# Redesigning a minibinder against a phosphotransferase EIIB protein

The target was a Eubacteriales protein containing a phosphotransferase system EIIB type 2/3 domain; the sequence used may cover only one domain.

Target sequence: MARAFKILSACGSGIATSSHVATSIRQGMADRGVNVEVRTCGVNEMSGLIDNVKPTIIVSTTSLESVRNVGDIKVMSGVPLLTGIGKNQFFDEMEGYLKSIS

Its binding site combined a glycine-containing loop leading into a helix, a neighbouring loop of threonines and serine, and a largely hydrophobic patch around another helix. The 86-residue binder met this surface mainly with a strand, a helix and the loop between them.

Starting binder sequence: GFKAIRVEPIKNEEGAPGRKFTIIDKNNEEYELLVFANMSFDELEFVLRELLRQLKKYFSDRDARRIVRIIRREARRYIREAKRRQ

In silico complex, binder last:
Amino acid sequence: MARAFKILSACGSGIATSSHVATSIRQGMADRGVNVEVRTCGVNEMSGLIDNVKPTIIVSTTSLESVRNVGDIKVMSGVPLLTGIGKNQFFDEMEGYLKSIS
Amino acid sequence: GFKAIRVEPIKNEEGAPGRKFTIIDKNNEEYELLVFANMSFDELEFVLRELLRQLKKYFSDRDARRIVRIIRREARRYIREAKRRQ
């Protein structure tokens, strides 16, 4: 896989949660040989960043109901990366999806 | 049932402060939740709803709800105090 898949990590108001989630995603995908570029944002910035970044996956620890342009972009909950519960399943799902669209 | 909930300070890779809550069950298995100081209360509630759903796989409904209630109280207190310092 030569190009990096673009992942957008979103949180409600602070960046510390989405930064932790982003770091976990980078490490989990690196361990699996999947090249990703992870960008963090708050939910209030999402619509603009979706248009600019054109992410392949959105990972969120908050509701995205206020975001109008999510469209067909795959959405995953980042909560497994905060609890450790289902962390490997999260990485399996992300890896499987990214390889299926390669 | 659960035995205890332990709380300890953490920082993410960029130094942002948080708390790790560790839930210890009667078999000494551990479950955790990371909470960062800049989380909004709405984000905390979203995360706690998902934690409750997952805890119900390992605990009774009564115990899972009690665990989440304790963590909600302590996490909201932590976040409130951390934001007052800003």
């Amino acid at each position: 896989m030569a190009r990096a898949f673009k992942i957008l990590s979103a949180c409600g108001s602070g960046i510390a949660t989405s930064s932790h989630v982003a770091t976990s995603i980078r490490q989990g995908m690196a361990d699996r040989g999947v090249n990703v570029e992870v960008r963090t944002c708050g939910v209030n910035e999402m619509s603009g960043l979706i248009d600019n970044v054109k992410p392949t996956i959105i990972v969120s620890t908050t509701s995205l109901e206020s975001v109008r342009n999510v469209g067909d972009i795959k959405v995953m909950s980042g909560v497994p990366l905060l609890t450790g519960i289902g962390k490997n399943q999260f990485f399996d799902e992300m890896e499987g999806y990214l390889k299926s669209i390669s | 049932g659960f035995k205890a909930i332990r709380v300890e300070p953490i920082k993410n890779e960029e130094g942002a402060p948080g708390r790790k809550f560790t839930i210890i069950d009667k078999n000494n298995e551990e479950y955790e939740l990371l909470v960062f100081a800049n989380m909004s209360f709405d984000e905390l509630e979203f995360v706690l709803r998902e934690l409750l759903r997952q805890l119900k796989k390992y605990f009774s409904d009564r115990d899972a709800r009690r665990i989440v209630r304790i963590i909600r109280r302590e996490a909201r207190r932590y976040i409130r105090e951390a934001k007052r310092r800003q």

All structures and binding effects described here were predicted by computation, not measured in a laboratory. Each variant was made from the best design so far, the incumbent, and compared with it.

## N38D

Binder loop residue Asn38 lay against target Gly14 and hydrogen-bonded through its backbone to Ser13. Were the binder to take on N38D, the prediction ran, binding would improve greatly. The mutation was kept.

Asp38 preserved those contacts and added hydrogen bonds to the backbone of target Ile15 and Ala16, while binder Gln54 gained one to the target's Ile85 backbone. Exposed NH groups at the start of a helix welcome negative charge, which probably explained the gain.

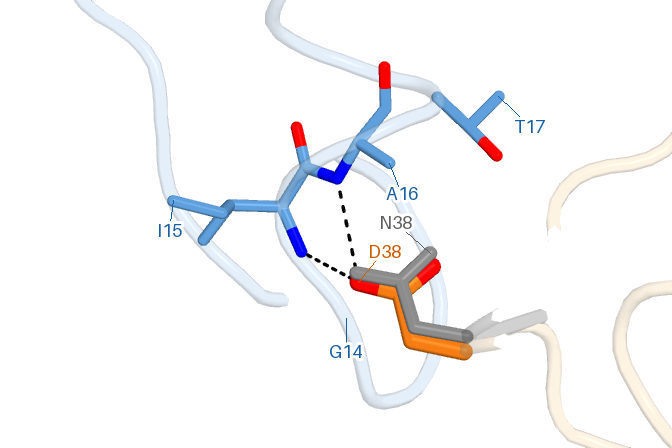
N38D is shown with the old side chain gray, the new one orange, and target Gly14, Ile15, Ala16 and Thr17 blue. Dashes in these pictures mark polar contacts in a single prediction; the discussion ignores those that don't recur across predictions.

## L33Y

Leu33, on the binder's interface strand, only grazed target Leu82 and Thr83. The L33Y change seemed to hurt predicted binding badly and was dropped. Tyr33 rested against target Leu82, so the contacts did not explain the loss.

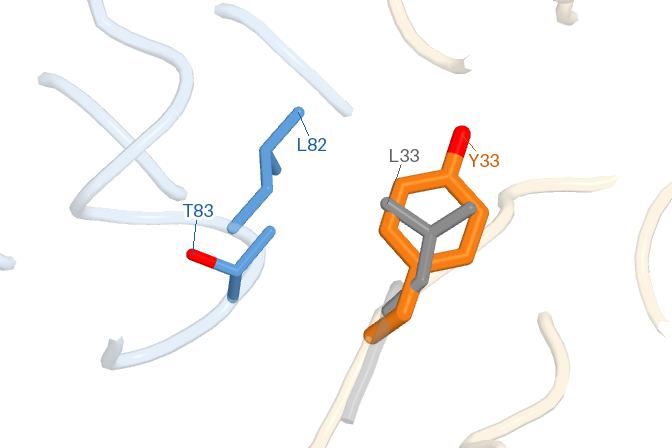
L33Y is shown beside target Leu82 and Thr83.

## D38H

Binder Asp38 engaged the target from Ser13 to Ala16. The binder bearing D38H was predicted to stick far worse than the incumbent.

His38 merely brushed target Ser13, and new contacts from binder Glu32 and Leu51 to target Thr83 did not compensate. A bulky, mostly neutral ring presumably could not replace a carboxylate at the helix tip.

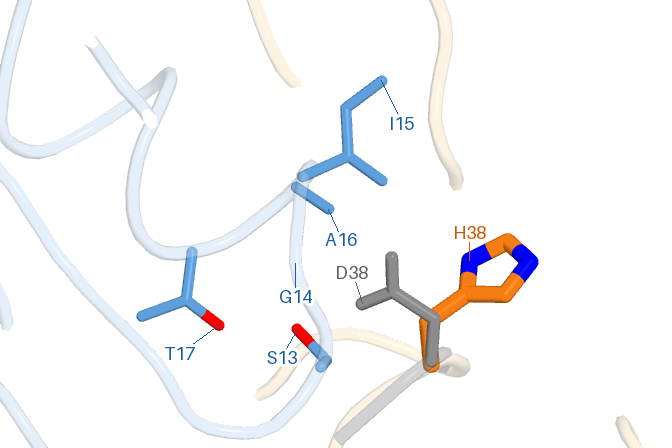
D38H is shown with target residues Ser13 through Thr17.

## E43A

Glu43, in the binder's helix, nestled against target Cys11 and Gly12, hydrogen-bonding to the Gly12 backbone and to Thr61. Taking on E43A brought a large loss of modelled binding.

Ala43 scarcely reached target Gly12, Thr61 and Thr62. Hydrogen bonds from binder Ser40 to target Ser13 and from binder Gln54 to target Ile85 also vanished. Alanine likely lacked both the reach and the polarity to bridge the target's loops.

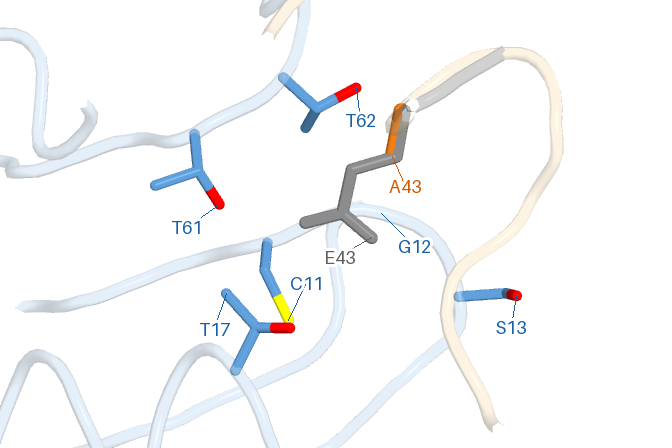
E43A is shown among target Cys11, Gly12, Thr61 and Thr62.

## L34H

Binder strand residue Leu34 touched target His20 and Leu82, sharing a backbone hydrogen bond with the latter. In the model, the L34H change seemed to do serious harm.

His34 retained that bond and formed one with target His20, but the packing was lost, as was binder Gln54's bond to target Ile85. A polar contact was apparently a poor exchange for hydrophobic fit.

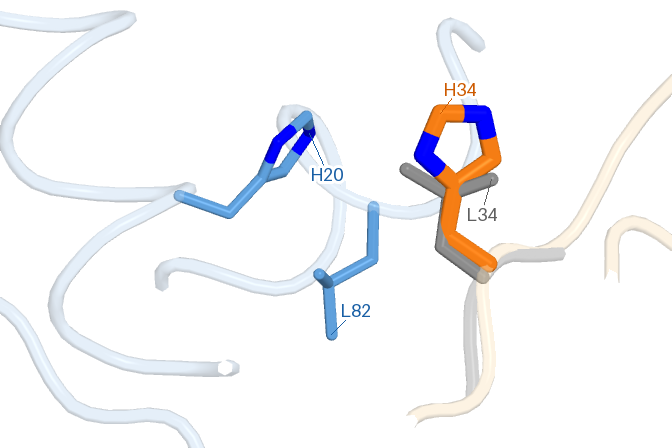
L34H is shown with target His20 and Leu82.

## E14N

Binder loop residue Glu14 made only glancing contact with target Ser19. The binder bearing E14N was expected to stick about as well as the incumbent, which stayed. Asn14 was similarly detached, suggesting a peripheral position.

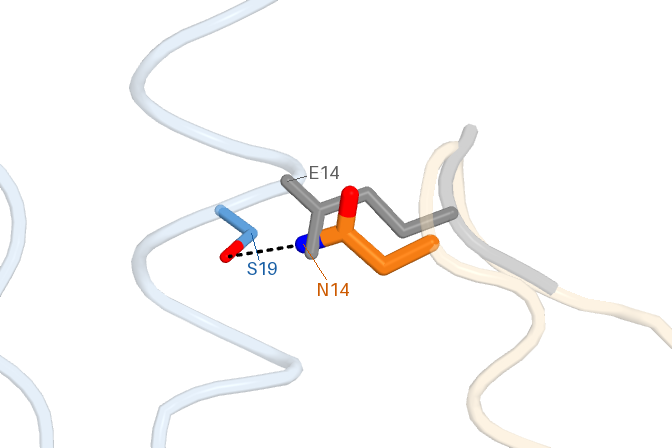
E14N is shown near target Ser19.

## A16P

The binder's Ala16, in its second strand, lightly touched the target's own Ala16. Adopting A16P resulted in a steep fall in predicted binding.

Pro16 sat more firmly on that alanine, but binder Gln54 lost its hydrogen bonds to target Thr83 and Ile85. Proline lacks a backbone NH and may have distorted the strand, shifting the binder.

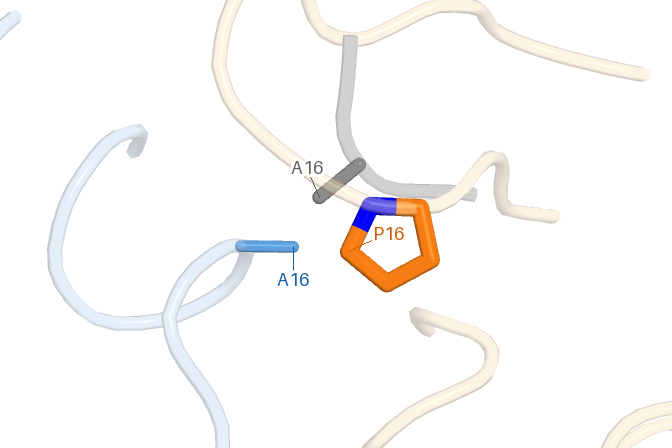
The binder's A16P mutation is shown against target Ala16.

## D38S

Binder Asp38 lay on target Gly14 and capped the backbone of Ile15 and Ala16. The D38S change seemed to hurt computed binding, and aspartate remained.

Ser38 kept only the backbone bond to target Ser13. With asparagine, histidine and serine all trailing aspartate, negative charge looked more important here than polarity alone.

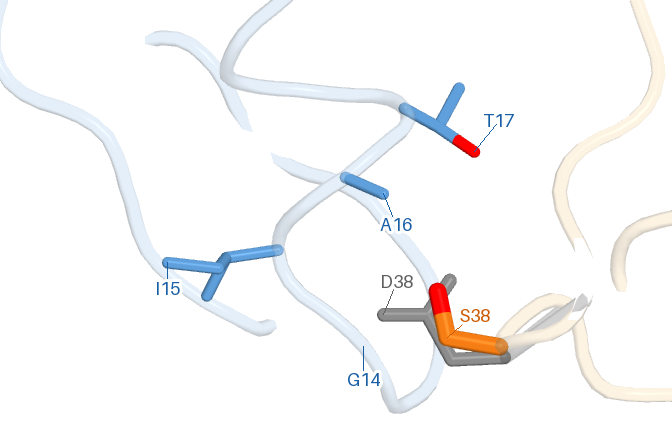
D38S is shown with target Gly14, Ile15, Ala16 and Thr17.

## F36Y

Phe36, on the binder's interface strand, covered target Ala16, Thr17 and His20. The variant bearing F36Y was predicted to hold about as well as the incumbent and was not kept.

Tyr36 covered the same residues, and binder Leu51 picked up target Thr83. The shared ring probably did the work, with little help from the hydroxyl.

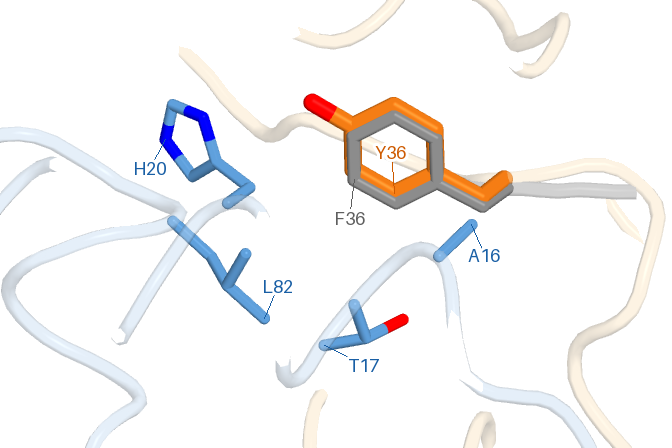
F36Y is shown with target Ala16, Thr17, His20 and Leu82.

## L33Y+S40Q+Q54Y

Binder Leu33 skimmed target Leu82 and Thr83, and the backbone of binder loop residue Ser40 bonded to target Ser13. Gln54, in the binder's helix, touched and hydrogen-bonded to target Thr83 and Ile85. Taking on all three mutations produced a large predicted loss.

Tyr33 leaned on target Leu82, Gln40 bonded to target Ser13, and Tyr54 traded hydrogen bonds for packing against target Val79, Pro80 and Ile85. Binder Val47 also reached target Thr61. L33Y had been damaging alone and might have sufficed, leaving its partners' effects unknown.

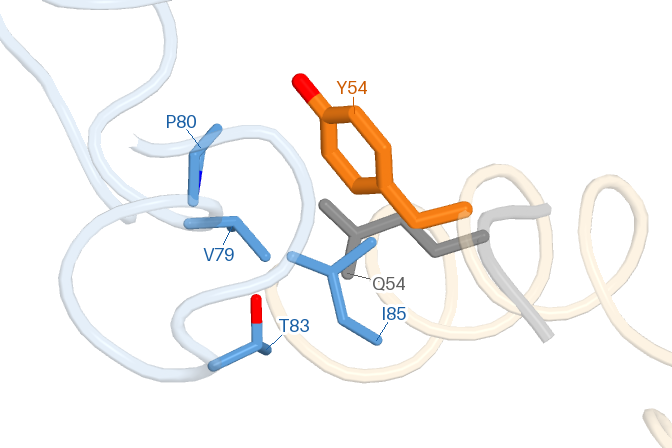
Q54Y is shown with target Val79, Pro80, Thr83 and Ile85.

## L34Q

Binder Leu34 offered a nonpolar surface to target His20 and Leu82. The L34Q change appeared to weaken modelled binding severely.

Like histidine, Gln34 bonded to target His20 and preserved the backbone link to Leu82 but gave up the packing, and binder Gln54 again lost its bond to target Ile85. The repetition strengthened the case for a hydrophobic residue here.

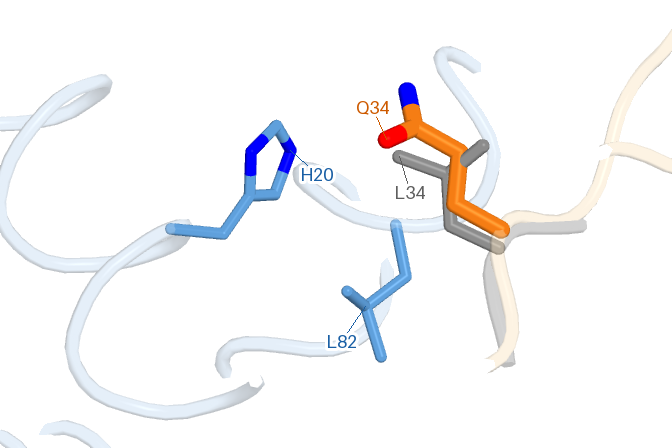
L34Q is shown beside target His20 and Leu82.

## E32Y

Binder strand residue Glu32 rested on target Thr83. The binder bearing E32Y was predicted to stick better than the incumbent and replaced it, carrying N38D along.

Tyr32 spread across target Leu82, Thr83 and Gly84. Its broad ring probably covered this helix end better than a flexible, charged chain had.

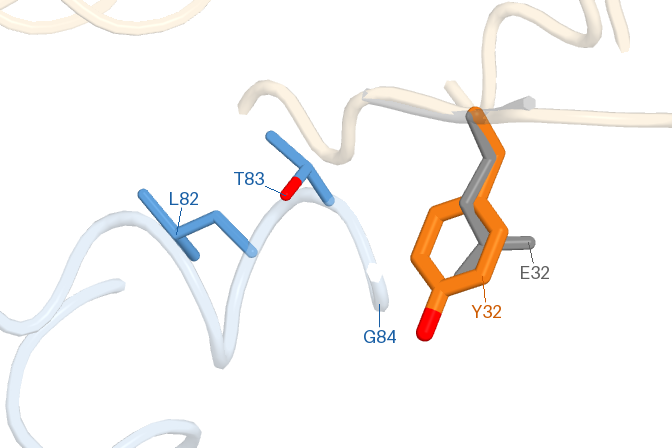
E32Y is shown with target Leu82, Thr83 and Gly84.

## E43I

Binder Glu43 touched target Cys11 and bridged Gly12 and Thr61 with hydrogen bonds. Were the binder to take on E43I, the model indicated, binding would weaken.

Ile43 touched only target Gly12. Binder Leu34 also lost its packing on target Leu82, binder Phe46 its contact with target Ser63, and binder Gln54 its bond to target Thr83. Nonpolar bulk apparently could not replace the carboxylate's hydrogen bonds.

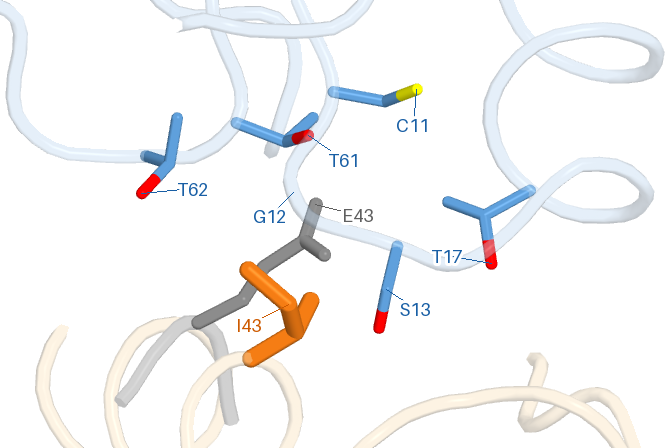
E43I is shown among target Cys11, Gly12, Thr17 and Thr61.

## Q54R

Binder Gln54 hydrogen-bonded to target Thr83 and the Ile85 backbone. The Q54R change seemed to do nothing much to predicted binding and was set aside.

Arg54 lay along target Pro80 and Ile85 without those bonds. Either they mattered little or the new packing offset their loss.

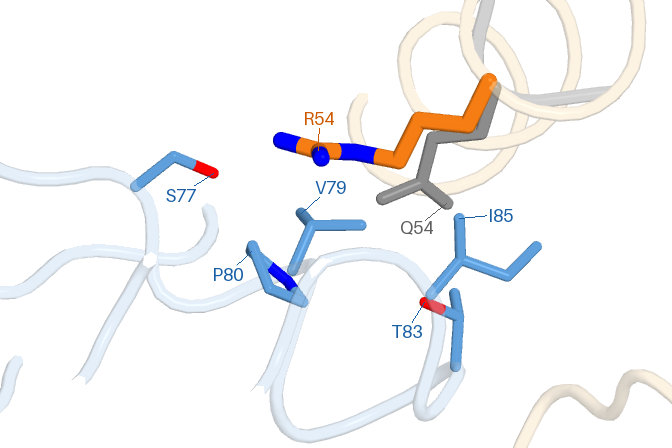
Q54R is shown with target Pro80, Thr83 and Ile85.

## E8R+V47I+Q54E

Glu8, in the binder's first strand, had no consistent target contact. In its helix, Val47 met target Val79 and Leu82, while Gln54 engaged target Thr83 and Ile85. The binder bearing all three mutations was computed to stick better and became the incumbent.

Arg8 still made no lasting contact, Ile47 added target Thr61, and Glu54 retained only packing against target Ile85. Binder Glu50 gained a hydrogen bond to target Ser77, while binder Tyr58 left target Ile85. Fuller packing by isoleucine or redistributed charge could have helped, but no mutation was tested alone.

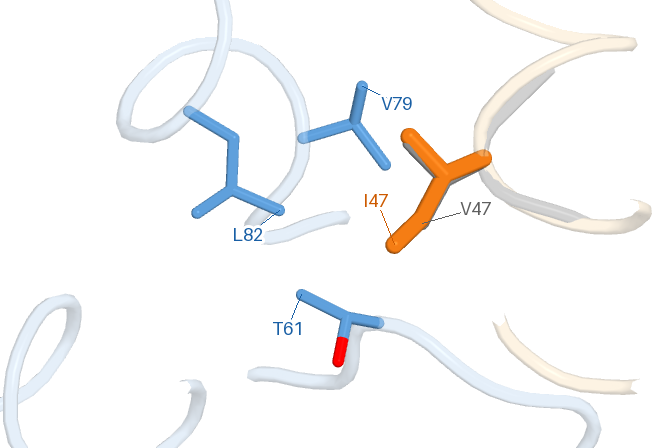
V47I is shown with target Thr61, Val79 and Leu82.

## L34H+F46Y+E50D

Binder Leu34 sat against target His20 and Leu82. On the binder's helix, Phe46 covered target Thr61, Thr62 and Ser63, while Glu50 bonded to target Ser77 and touched Val79. Taking on this combination sharply reduced predicted binding.

His34 touched and bonded to target His20 but kept only the backbone link to Leu82. Tyr46 preserved the ring's contacts, and the shorter Asp50 held target Val79 but lost Ser77. L34H, harmful alone earlier, was a likely contributor, though the others could not be cleared.

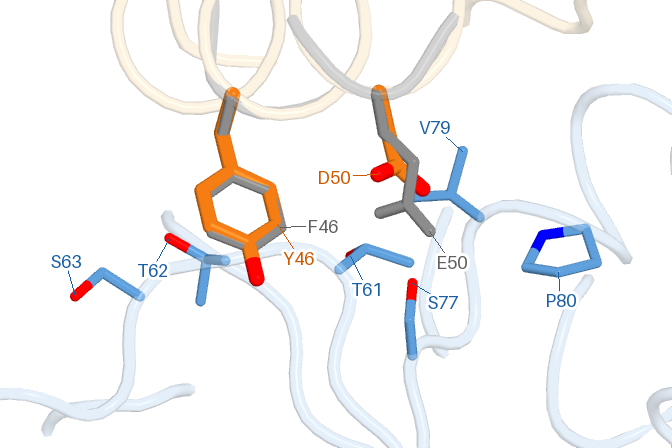
F46Y+E50D is shown with target Thr61, Thr62, Ser63, Ser77 and Val79.

## E13N

Binder loop residue Glu13 touched and hydrogen-bonded to target Thr23. The E13N change seemed to leave modelled binding about the same and was not adopted. Asn13 kept the hydrogen bond, suggesting that charge was unnecessary here.

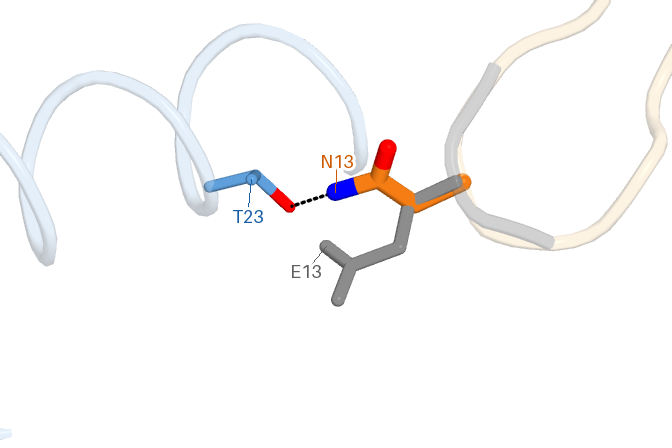
E13N is shown beside target Thr23.

## F46W

Binder Phe46 lay across target Thr61, Thr62 and Ser63. The binder bearing F46W was predicted to stick about as well as the incumbent, so phenylalanine stayed. Trp46 met the same residues, and its larger ring apparently added little.

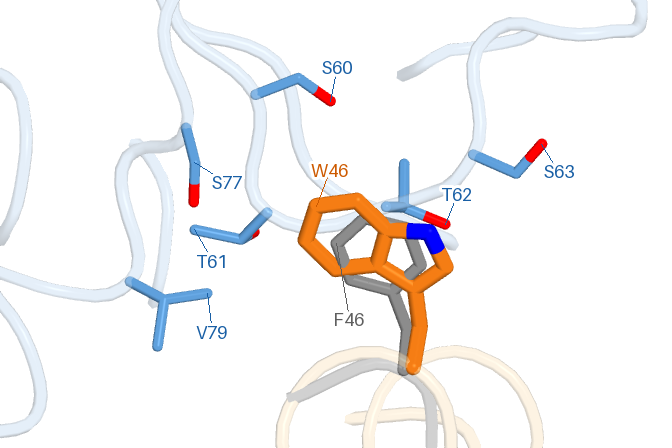
F46W is shown with target Thr61, Thr62, Ser63 and Val79.

## The resulting design

The best design carried E8R+E32Y+N38D+V47I+Q54E. It was predicted to bind far better than the start, with a confidently modelled interface.

Final binder sequence: GFKAIRVRPIKNEEGAPGRKFTIIDKNNEEYYLLVFADMSFDELEFILRELLRELKKYFSDRDARRIVRIIRREARRYIREAKRRQ

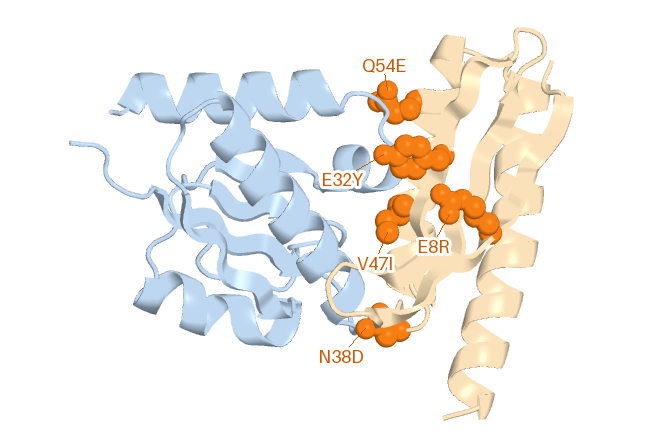
The final complex is shown with the target pale blue, the binder pale orange and the mutated side chains as orange spheres.

## What this target wants from a binder

The predictions favored carboxylates around the target's Gly12 to Ala16 segment: binder Asp38 at the exposed start of the helix, and binder Glu43 bridging target Gly12 and Thr61. Every uncharged alternative at these positions fared worse.

Along the binder's strand, they favored hydrophobic Leu34 against target His20 and Leu82, and aromatic Tyr32 over target Leu82 to Gly84. Binder positions 36 and 46 each tolerated another aromatic ring without gain. Binder Ile47 against target Val79 and Leu82, and binder Glu50 reaching target Ser77, belonged to the best design, although their separate contributions remained unresolved. Binder positions 13, 14 and 54 accepted other polar residues.

The predictions argued against polar replacements for binder Leu34, tyrosine at position 33 and proline at position 16. Each made a new or closer contact yet lowered expected binding, so an added contact had to be weighed against what the mutation might disturb.